# Fitting a minibinder to a nucleotidyltransferase domain

This site mixes aromatic rings with acidic and basic side chains, so a binder must cover greasy surface without stranding charges away from water. The target is a polymerase beta nucleotidyltransferase domain-containing protein, and the binder is an 88-residue helical miniprotein.

Target sequence: MDKNEILSYLKKHKNELKKKYKISQIVLFGSYAKEKANKQSDIDIAVKTPISDYFKLYELKEELEKAFQASVDIVRIRDHMNHSLKKHIFKDGINV

Starting binder: HPAFFISLRAAERIFDFIIRRQRELDDGRGGSYSRIFRRLVRALLRALTERLERLEKSGDDGEDSEELFKLYILIDKLEDYLEALESQ

Here is the predicted structure of the unmutated complex.
């Protein structure tokens, strides 16, 4: 899958994902957002959610991996995140 | 020589294994299994943090390197996991 296919899926299912996982923000970041991905690249997605149960975040990861047939990383947006990681998300990322 | 030398891929697999196993055994509850898994994640976090420090100290222009990027992500995931458990 490429950047546009990933964004299209996320936009199409945005309301469902937001409701199921209590997400207020979804950001595609990393190599797919920069169009530098290859077949070995992970799809990196940041979500803002009050859910702190990592099992629920892992469920989201599994759902998206099935949909994209590729490895997915889910990162929860938090105030106390590494500065460089925030930069990758908010300066280089694409809000869905 | 470091007693614990781990590839980034191996670290990701170990964390995935911990999460899947904890889900099977603990079903989201705190208990003896949760304590064991927290210890394992803390050990992994220490190893990855040491690796990050060495890469940053080496001083190459790899701040945007894929390895640094993946280390930032994995370290953040481990920290988030630990913070979530400690705030319950």
């Amino acid at each position: 899958m490429d950047k546009n296919e990933i964004l299209s899926y996320l936009k199409k299912h945005k309301n469902e994902l937001k409701k199921k996982y209590k997400i207020s923000q979804i950001v595609l970041f990393g190599s797919y957002a920069k169009e530098k991905a290859n077949k070995q690249s992970d799809i990196d997605i940041a979500v803002k959610t009050p859910i702190s149960d990592y099992f629920k975040l892992y469920e989201l990861k599994e759902e998206l991996e099935k949909a994209f047939q590729a490895s997915v990383d889910i990162v929860r947006i938090r105030d106390h995140m590494n500065h460089s990681l925030k930069k990758h998300i908010f300066k280089d990322g694409i809000n869905v | 020589h470091p007693a614990f030398f781990i590839s980034l891929r191996a670290a990701e697999r170990i964390f995935d294994f911990i999460i899947r196993r904890q889900r099977e055994l603990d079903d989201g509850r705190g208990g003896s299994y949760s304590r064991i898994f927290r210890r394992l994640v803390r050990a992994l976090l220490r190893a990855l943090t040491e690796r990050l420090e060495r890469l940053e100290k080496s001083g190459d222009d790899g701040e945007d390197s894929e390895e640094l990027f993946k280390l930032y992500i994995l370290i953040d995931k481990l920290e988030d996991y630990l913070e979530a458990l400690e705030s319950q």

All structures and effects on binding here are computed, not measured. Each design makes substitutions in the best binder so far, called the reference.

## Helices 1 and 3

Problem: Do I19Y in helix 1 and A84T in helix 3 make a better or a worse binder?

Solution: A worse one, by prediction. Binder Ile19 lies against target Tyr54, Phe55 and Tyr58. Tyrosine gains a hydrogen bond to the Tyr54 backbone but leaves Phe55, and neighbouring binder residues lose their packing. Thr84 adds contact with target Tyr54. The bulky ring may disrupt the fit, though neither substitution is isolated.

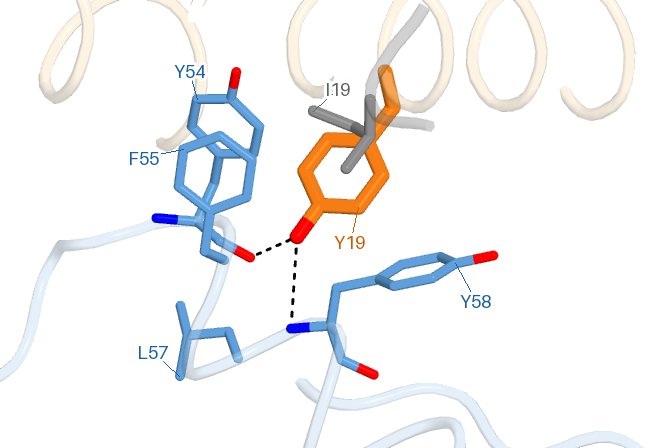
I19Y beside target Tyr54, Phe55 and Tyr58, with the old side chain gray, the new one orange and target residues blue. In every panel, a dashed line is a polar contact in that particular model; some don't hold up in repeat predictions, and the text doesn't count them.

Problem: Should I expect E12R in helix 1 to leave binding intact, or change it?

Solution: Expect a change for the worse. Arginine replaces repulsion from target Asp42 and Asp73 with a salt bridge to Asp42. However, binder Ile19 loses target Phe55 and binder Arg20 loses its hydrogen bond to target Tyr58, which may outweigh the gain.

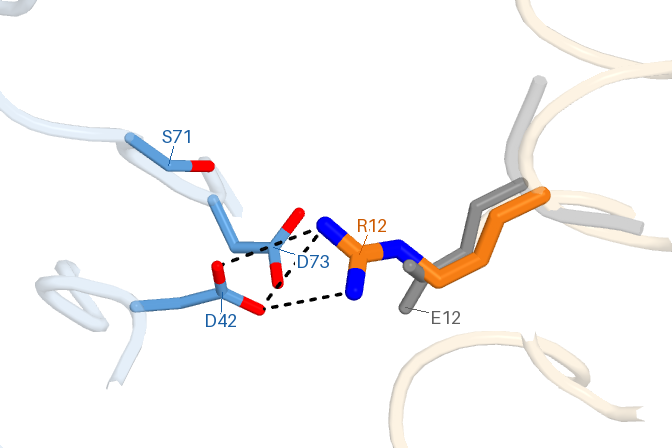
E12R with target Asp42, Ser71 and Asp73.

Problem: Consider K70R with I73A, both in helix 3. Do they raise, lower or preserve binding?

Solution: They lower predicted binding. Binder Lys70 pairs with target Asp42, and arginine also reaches Asp44 and Asp73. But binder Ile73 rests on target Phe29 and Asp73, whereas alanine only grazes the surface. Lost packing is a plausible cause.

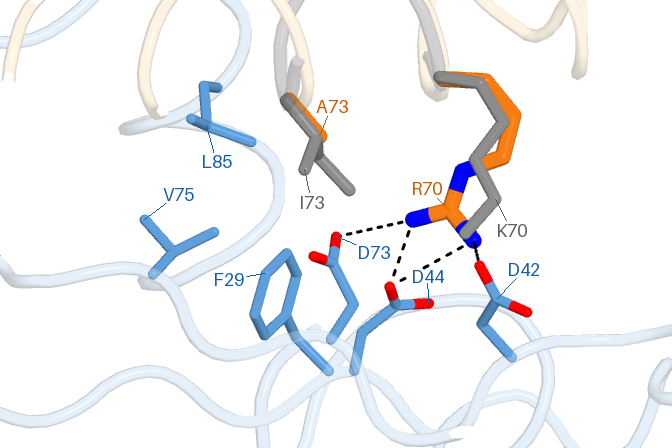
K70R and I73A with target Phe29, Asp42, Asp44 and Asp73.

## The end of helix 3 and the loop after helix 1

Problem: What is the binding outcome of A84D?

Solution: A predicted improvement, making this design the reference. Binder Ala84 touches only target Ser52. Aspartate also lies against Asp53 and Tyr54 and hydrogen-bonds to the Tyr54 backbone. A carboxylate suits an exposed backbone amide, which probably offsets the like charge of Asp53.

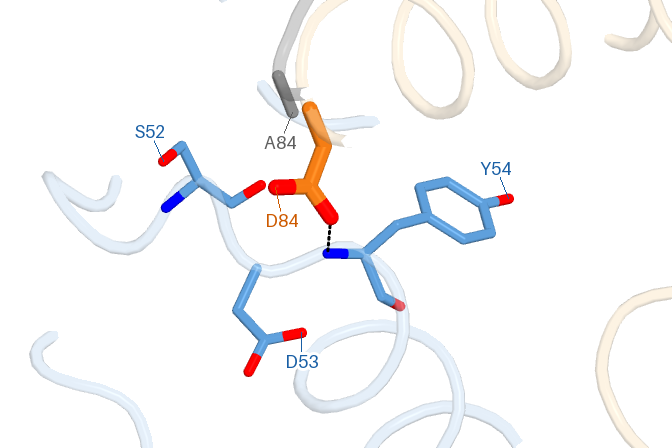
A84D with target Ser52, Asp53 and Tyr54.

Problem: Do G28P in the loop and Y33R in helix 2 make the binder better or worse?

Solution: Better, as modelled, and both join A84D in the reference. Binder Gly28 has no lasting target contact, while proline sits against target Phe55 and may also stiffen the loop. Position 33 makes no persistent contact before or after. Proline offers the visible explanation, but the credit cannot be divided.

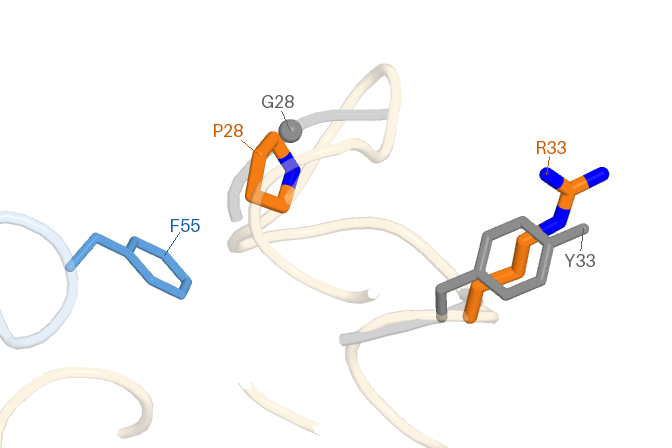
G28P and Y33R, with target Phe55.

## Around the target's aspartates

Problem: Should I expect K70R alone to change binding?

Solution: No, predicted binding stays intact. In this reference binder Lys70 only brushes target Asp42. Arginine bridges to Asp42, Asp44 and Asp73, yet brings no advantage, so it is not kept. This points toward I73A in the earlier pair, although the reference has since changed.

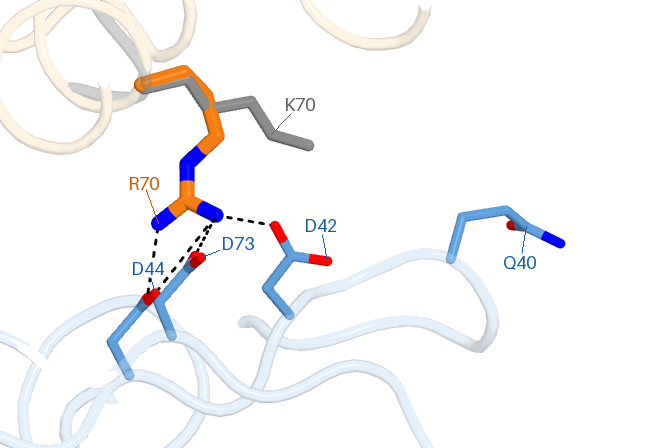
K70R with target Asp42, Asp44 and Asp73.

Problem: Consider K77R with D80Q in helix 3. Do they raise, lower or preserve binding?

Solution: They preserve it in the model, and the reference stands. Binder Arg77 retains lysine's salt bridge to target Asp73 and hydrogen-bonds to Tyr54, but approaches the positive Lys61. Binder Gln80 trades aspartate's bridges to target Arg76 and Arg78 for a hydrogen bond to Arg78.

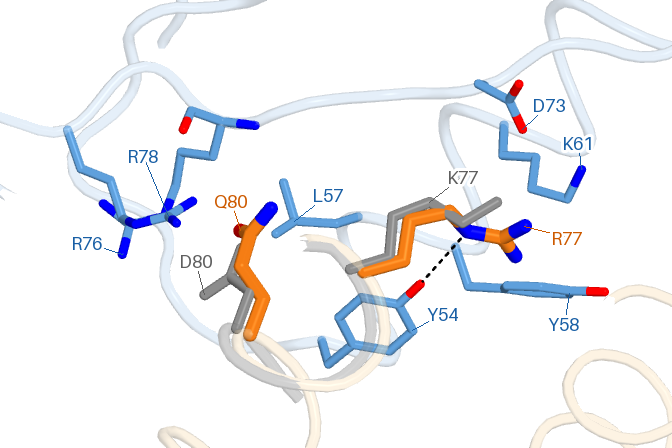
K77R and D80Q with target Tyr54, Lys61, Asp73, Arg76 and Arg78.

Problem: What is the binding outcome of E12R with I19V?

Solution: No meaningful shift is predicted, so neither is kept. Binder Arg12 pairs with target Asp42 and Asp73 and hydrogen-bonds to Ser71 and the Val72 backbone, though it nears Lys61. Binder Val19 touches the same aromatic rings as isoleucine, suggesting that a smaller branched side chain fits.

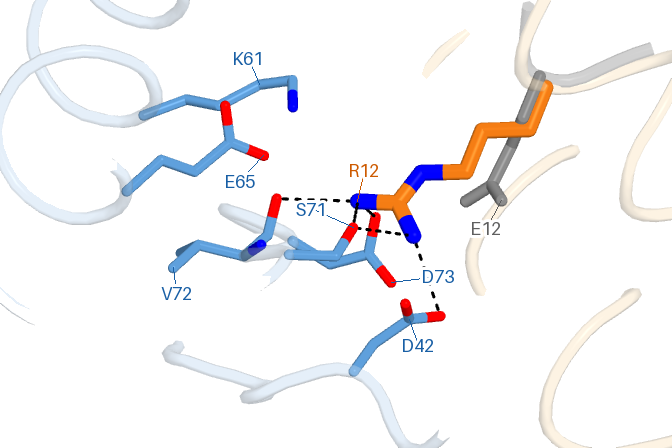
E12R with target Asp42, Lys61, Ser71, Val72 and Asp73.

## The loop before helix 3 and the helix faces

Problem: Do E63I in the loop and I73L in helix 3 make a better or a worse binder?

Solution: Neither; predicted binding is comparable and the reference stands. Binder position 63 loses its salt bridge to target Lys87 and its backbone hydrogen bond to His88. Binder Leu73 still covers target Phe29 and Asp73, exchanging Asp44 for Val75. The loop's contacts appear dispensable in this pairing.

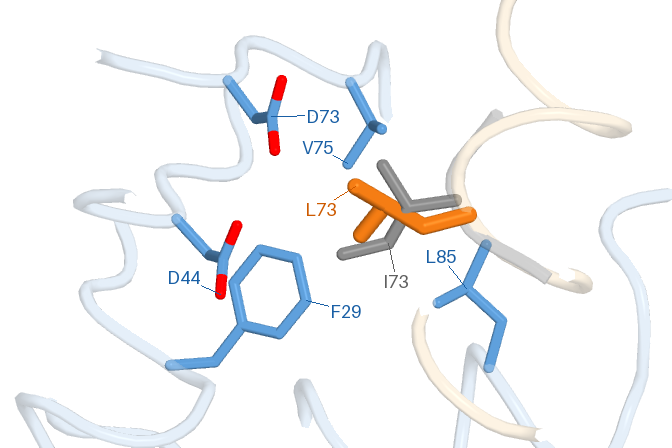
I73L with target Phe29, Asp44, Asp73 and Val75.

Problem: Should I expect R23H in helix 1 to leave binding intact?

Solution: No, expect it to weaken. Binder Arg23 lies along target Phe55 and Tyr58 and pairs with Glu62. The shorter, mostly neutral histidine keeps only Phe55, and binder Gln22 and Pro28 lose that ring. Arginine's reach and charge probably both matter.

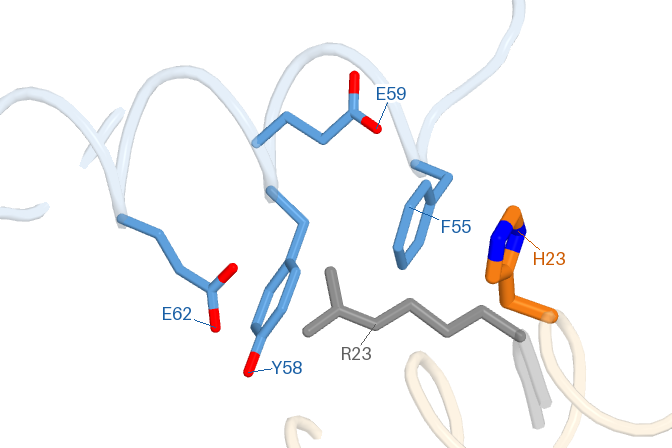
R23H with target Phe55, Tyr58 and Glu62.

Problem: Consider K77R by itself. Does it raise, lower or preserve binding?

Solution: It preserves predicted binding and is not kept. Again the bridge to target Asp73 survives, and a new hydrogen bond to Tyr54 comes with proximity to Lys61. These effects may cancel.

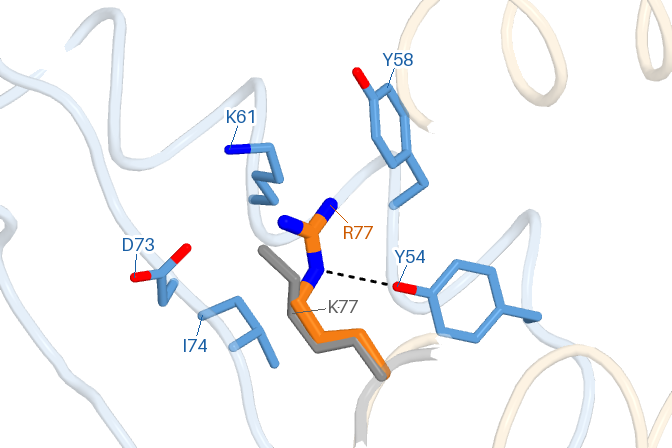
K77R with target Tyr54, Lys61 and Asp73.

Problem: What is the binding outcome of E12R with Y72R in helix 3?

Solution: No meaningful computed shift, and the reference stands. Binder Arg12 pairs with target Asp42. Binder Tyr72 rests on target Asn82 and Ser84, while arginine keeps only Ser84. Nearby, binder Asp64 gains hydrogen bonds to target Ser84 and His88 as binder Glu63 loses its contacts.

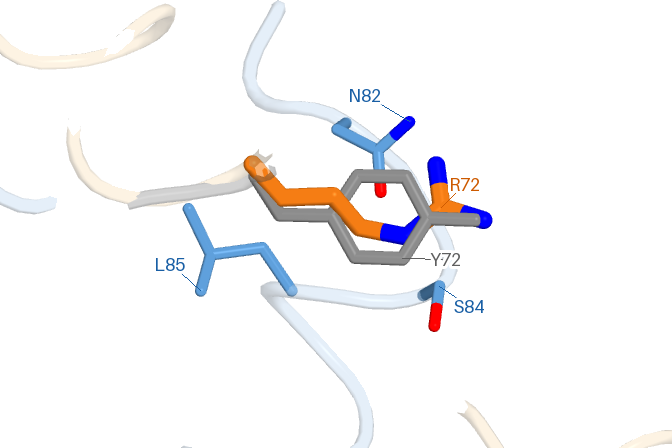
Y72R with target Asn82, Ser84 and Leu85.

## The acidic patch and its nonpolar neighbours

Problem: Does E12R alone make the present reference better or worse?

Solution: Neither, by prediction, so it is not kept. Repulsion gives way to salt bridges with target Asp42 and Asp73, and the contacts do not explain why this brings no gain. Unlike in the starting binder, no other contacts are lost, which may be why it is tolerated here.

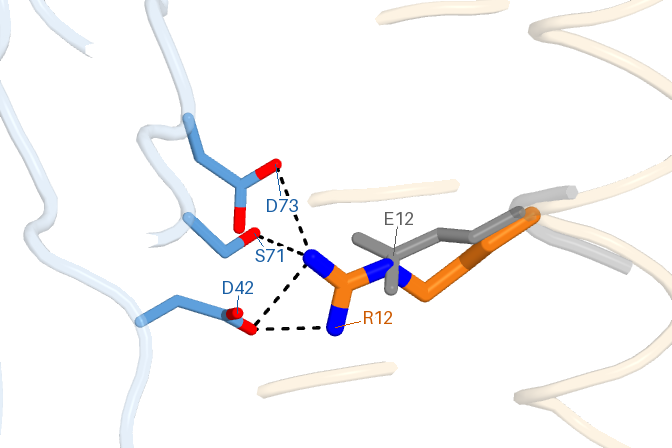
E12R with target Asp42, Ser71 and Asp73.

Problem: Should I expect I73V to change binding?

Solution: Expect it to stay intact; the reference stands. Valine withdraws from target Phe29 and Asp44 but stays against Asp73. Contact with Phe29 therefore seems optional here, although valine still fills more space than alanine.

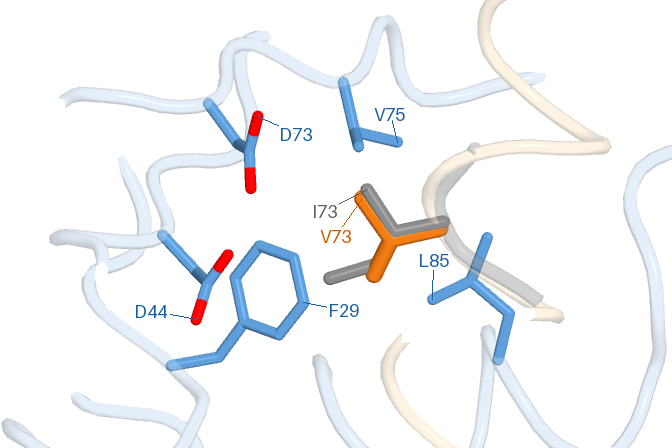
I73V with target Phe29, Asp44 and Asp73.

Problem: Consider I19E with I73L. Do they raise, lower or preserve binding?

Solution: They lower modelled binding. Binder Glu19 hydrogen-bonds to target Tyr54 but leaves Phe55, and binder Asp16 loses target Tyr58. Binder Leu73 now touches only target Asp73. Since leucine is tolerated in another pair, a charge among the aromatic rings is the likelier cause.

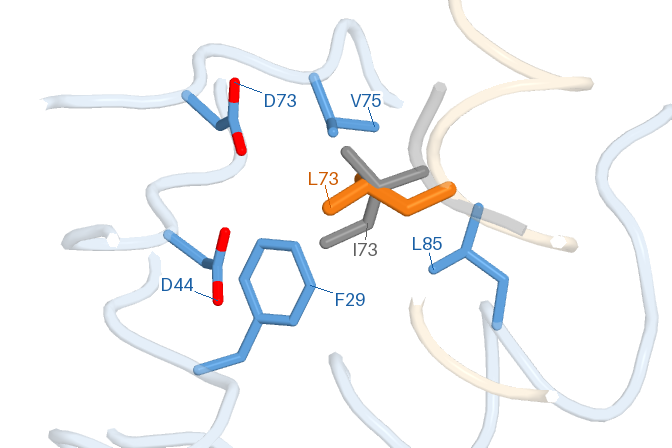
I73L with target Phe29, Asp44, Asp73 and Val75.

Problem: What is the binding outcome of Y72R alone?

Solution: No meaningful shift is predicted, and it is not kept. Arginine again holds target Ser84 and gives up Asn82, while binder Asp64 takes over from Glu63 at target His88. This edge seems adaptable.

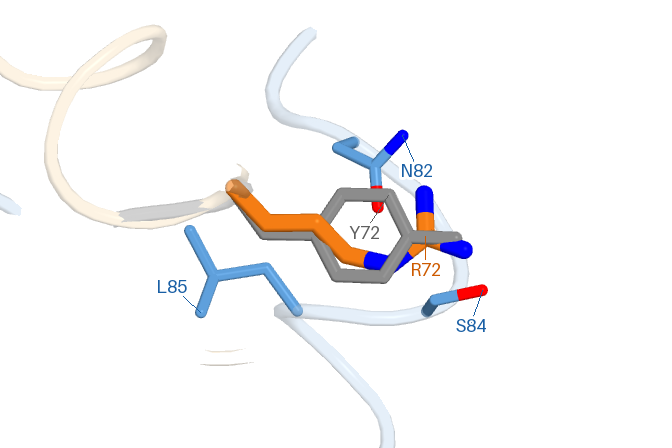
Y72R with target Asn82, Ser84 and Leu85.

## What this target wants

The best design carries G28P, Y33R and A84D, and is predicted to bind far better than the starting binder, with a confidently modelled interface.

Final binder: HPAFFISLRAAERIFDFIIRRQRELDDPRGGSRSRIFRRLVRALLRALTERLERLEKSGDDGEDSEELFKLYILIDKLEDYLEDLESQ

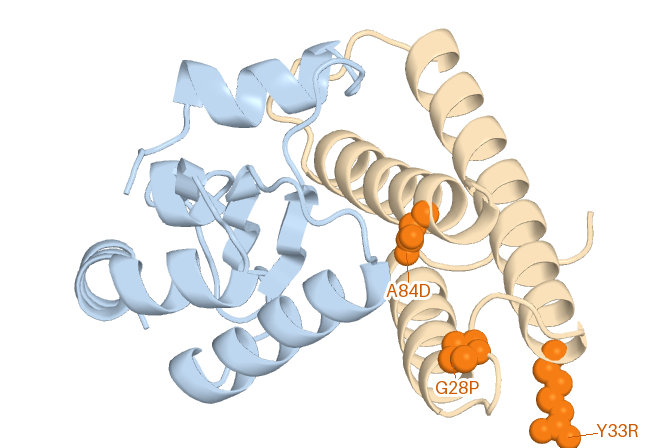
The whole final complex, with the target pale blue, the binder pale orange and side chains that differ from the start as orange spheres.

The predictions favor close coverage of target Tyr54, Phe55 and Tyr58. On the binder, that means a branched nonpolar residue at 19, arginine at 23 reaching target Glu62, and aspartate at 84 bonding to the target's Tyr54 backbone. Proline at 28 is favored in combination with arginine at 33.

Along binder helix 3, Phe69 covers target Phe29 and His88, while Asp76, Asp80 and Glu83 pair with target Arg78. Of these, only Asp80 is varied, and it tolerates glutamine alongside K77R. Binder position 73 suits a medium-sized aliphatic side chain, and 77 accepts lysine or arginine opposite target Asp73.

The predictions argue against histidine at binder position 23 and, less certainly because they come in pairs, tyrosine or glutamate at 19 and alanine at 73. Extra salt bridges from 12 or 70 to the target's aspartates bring no predicted gain.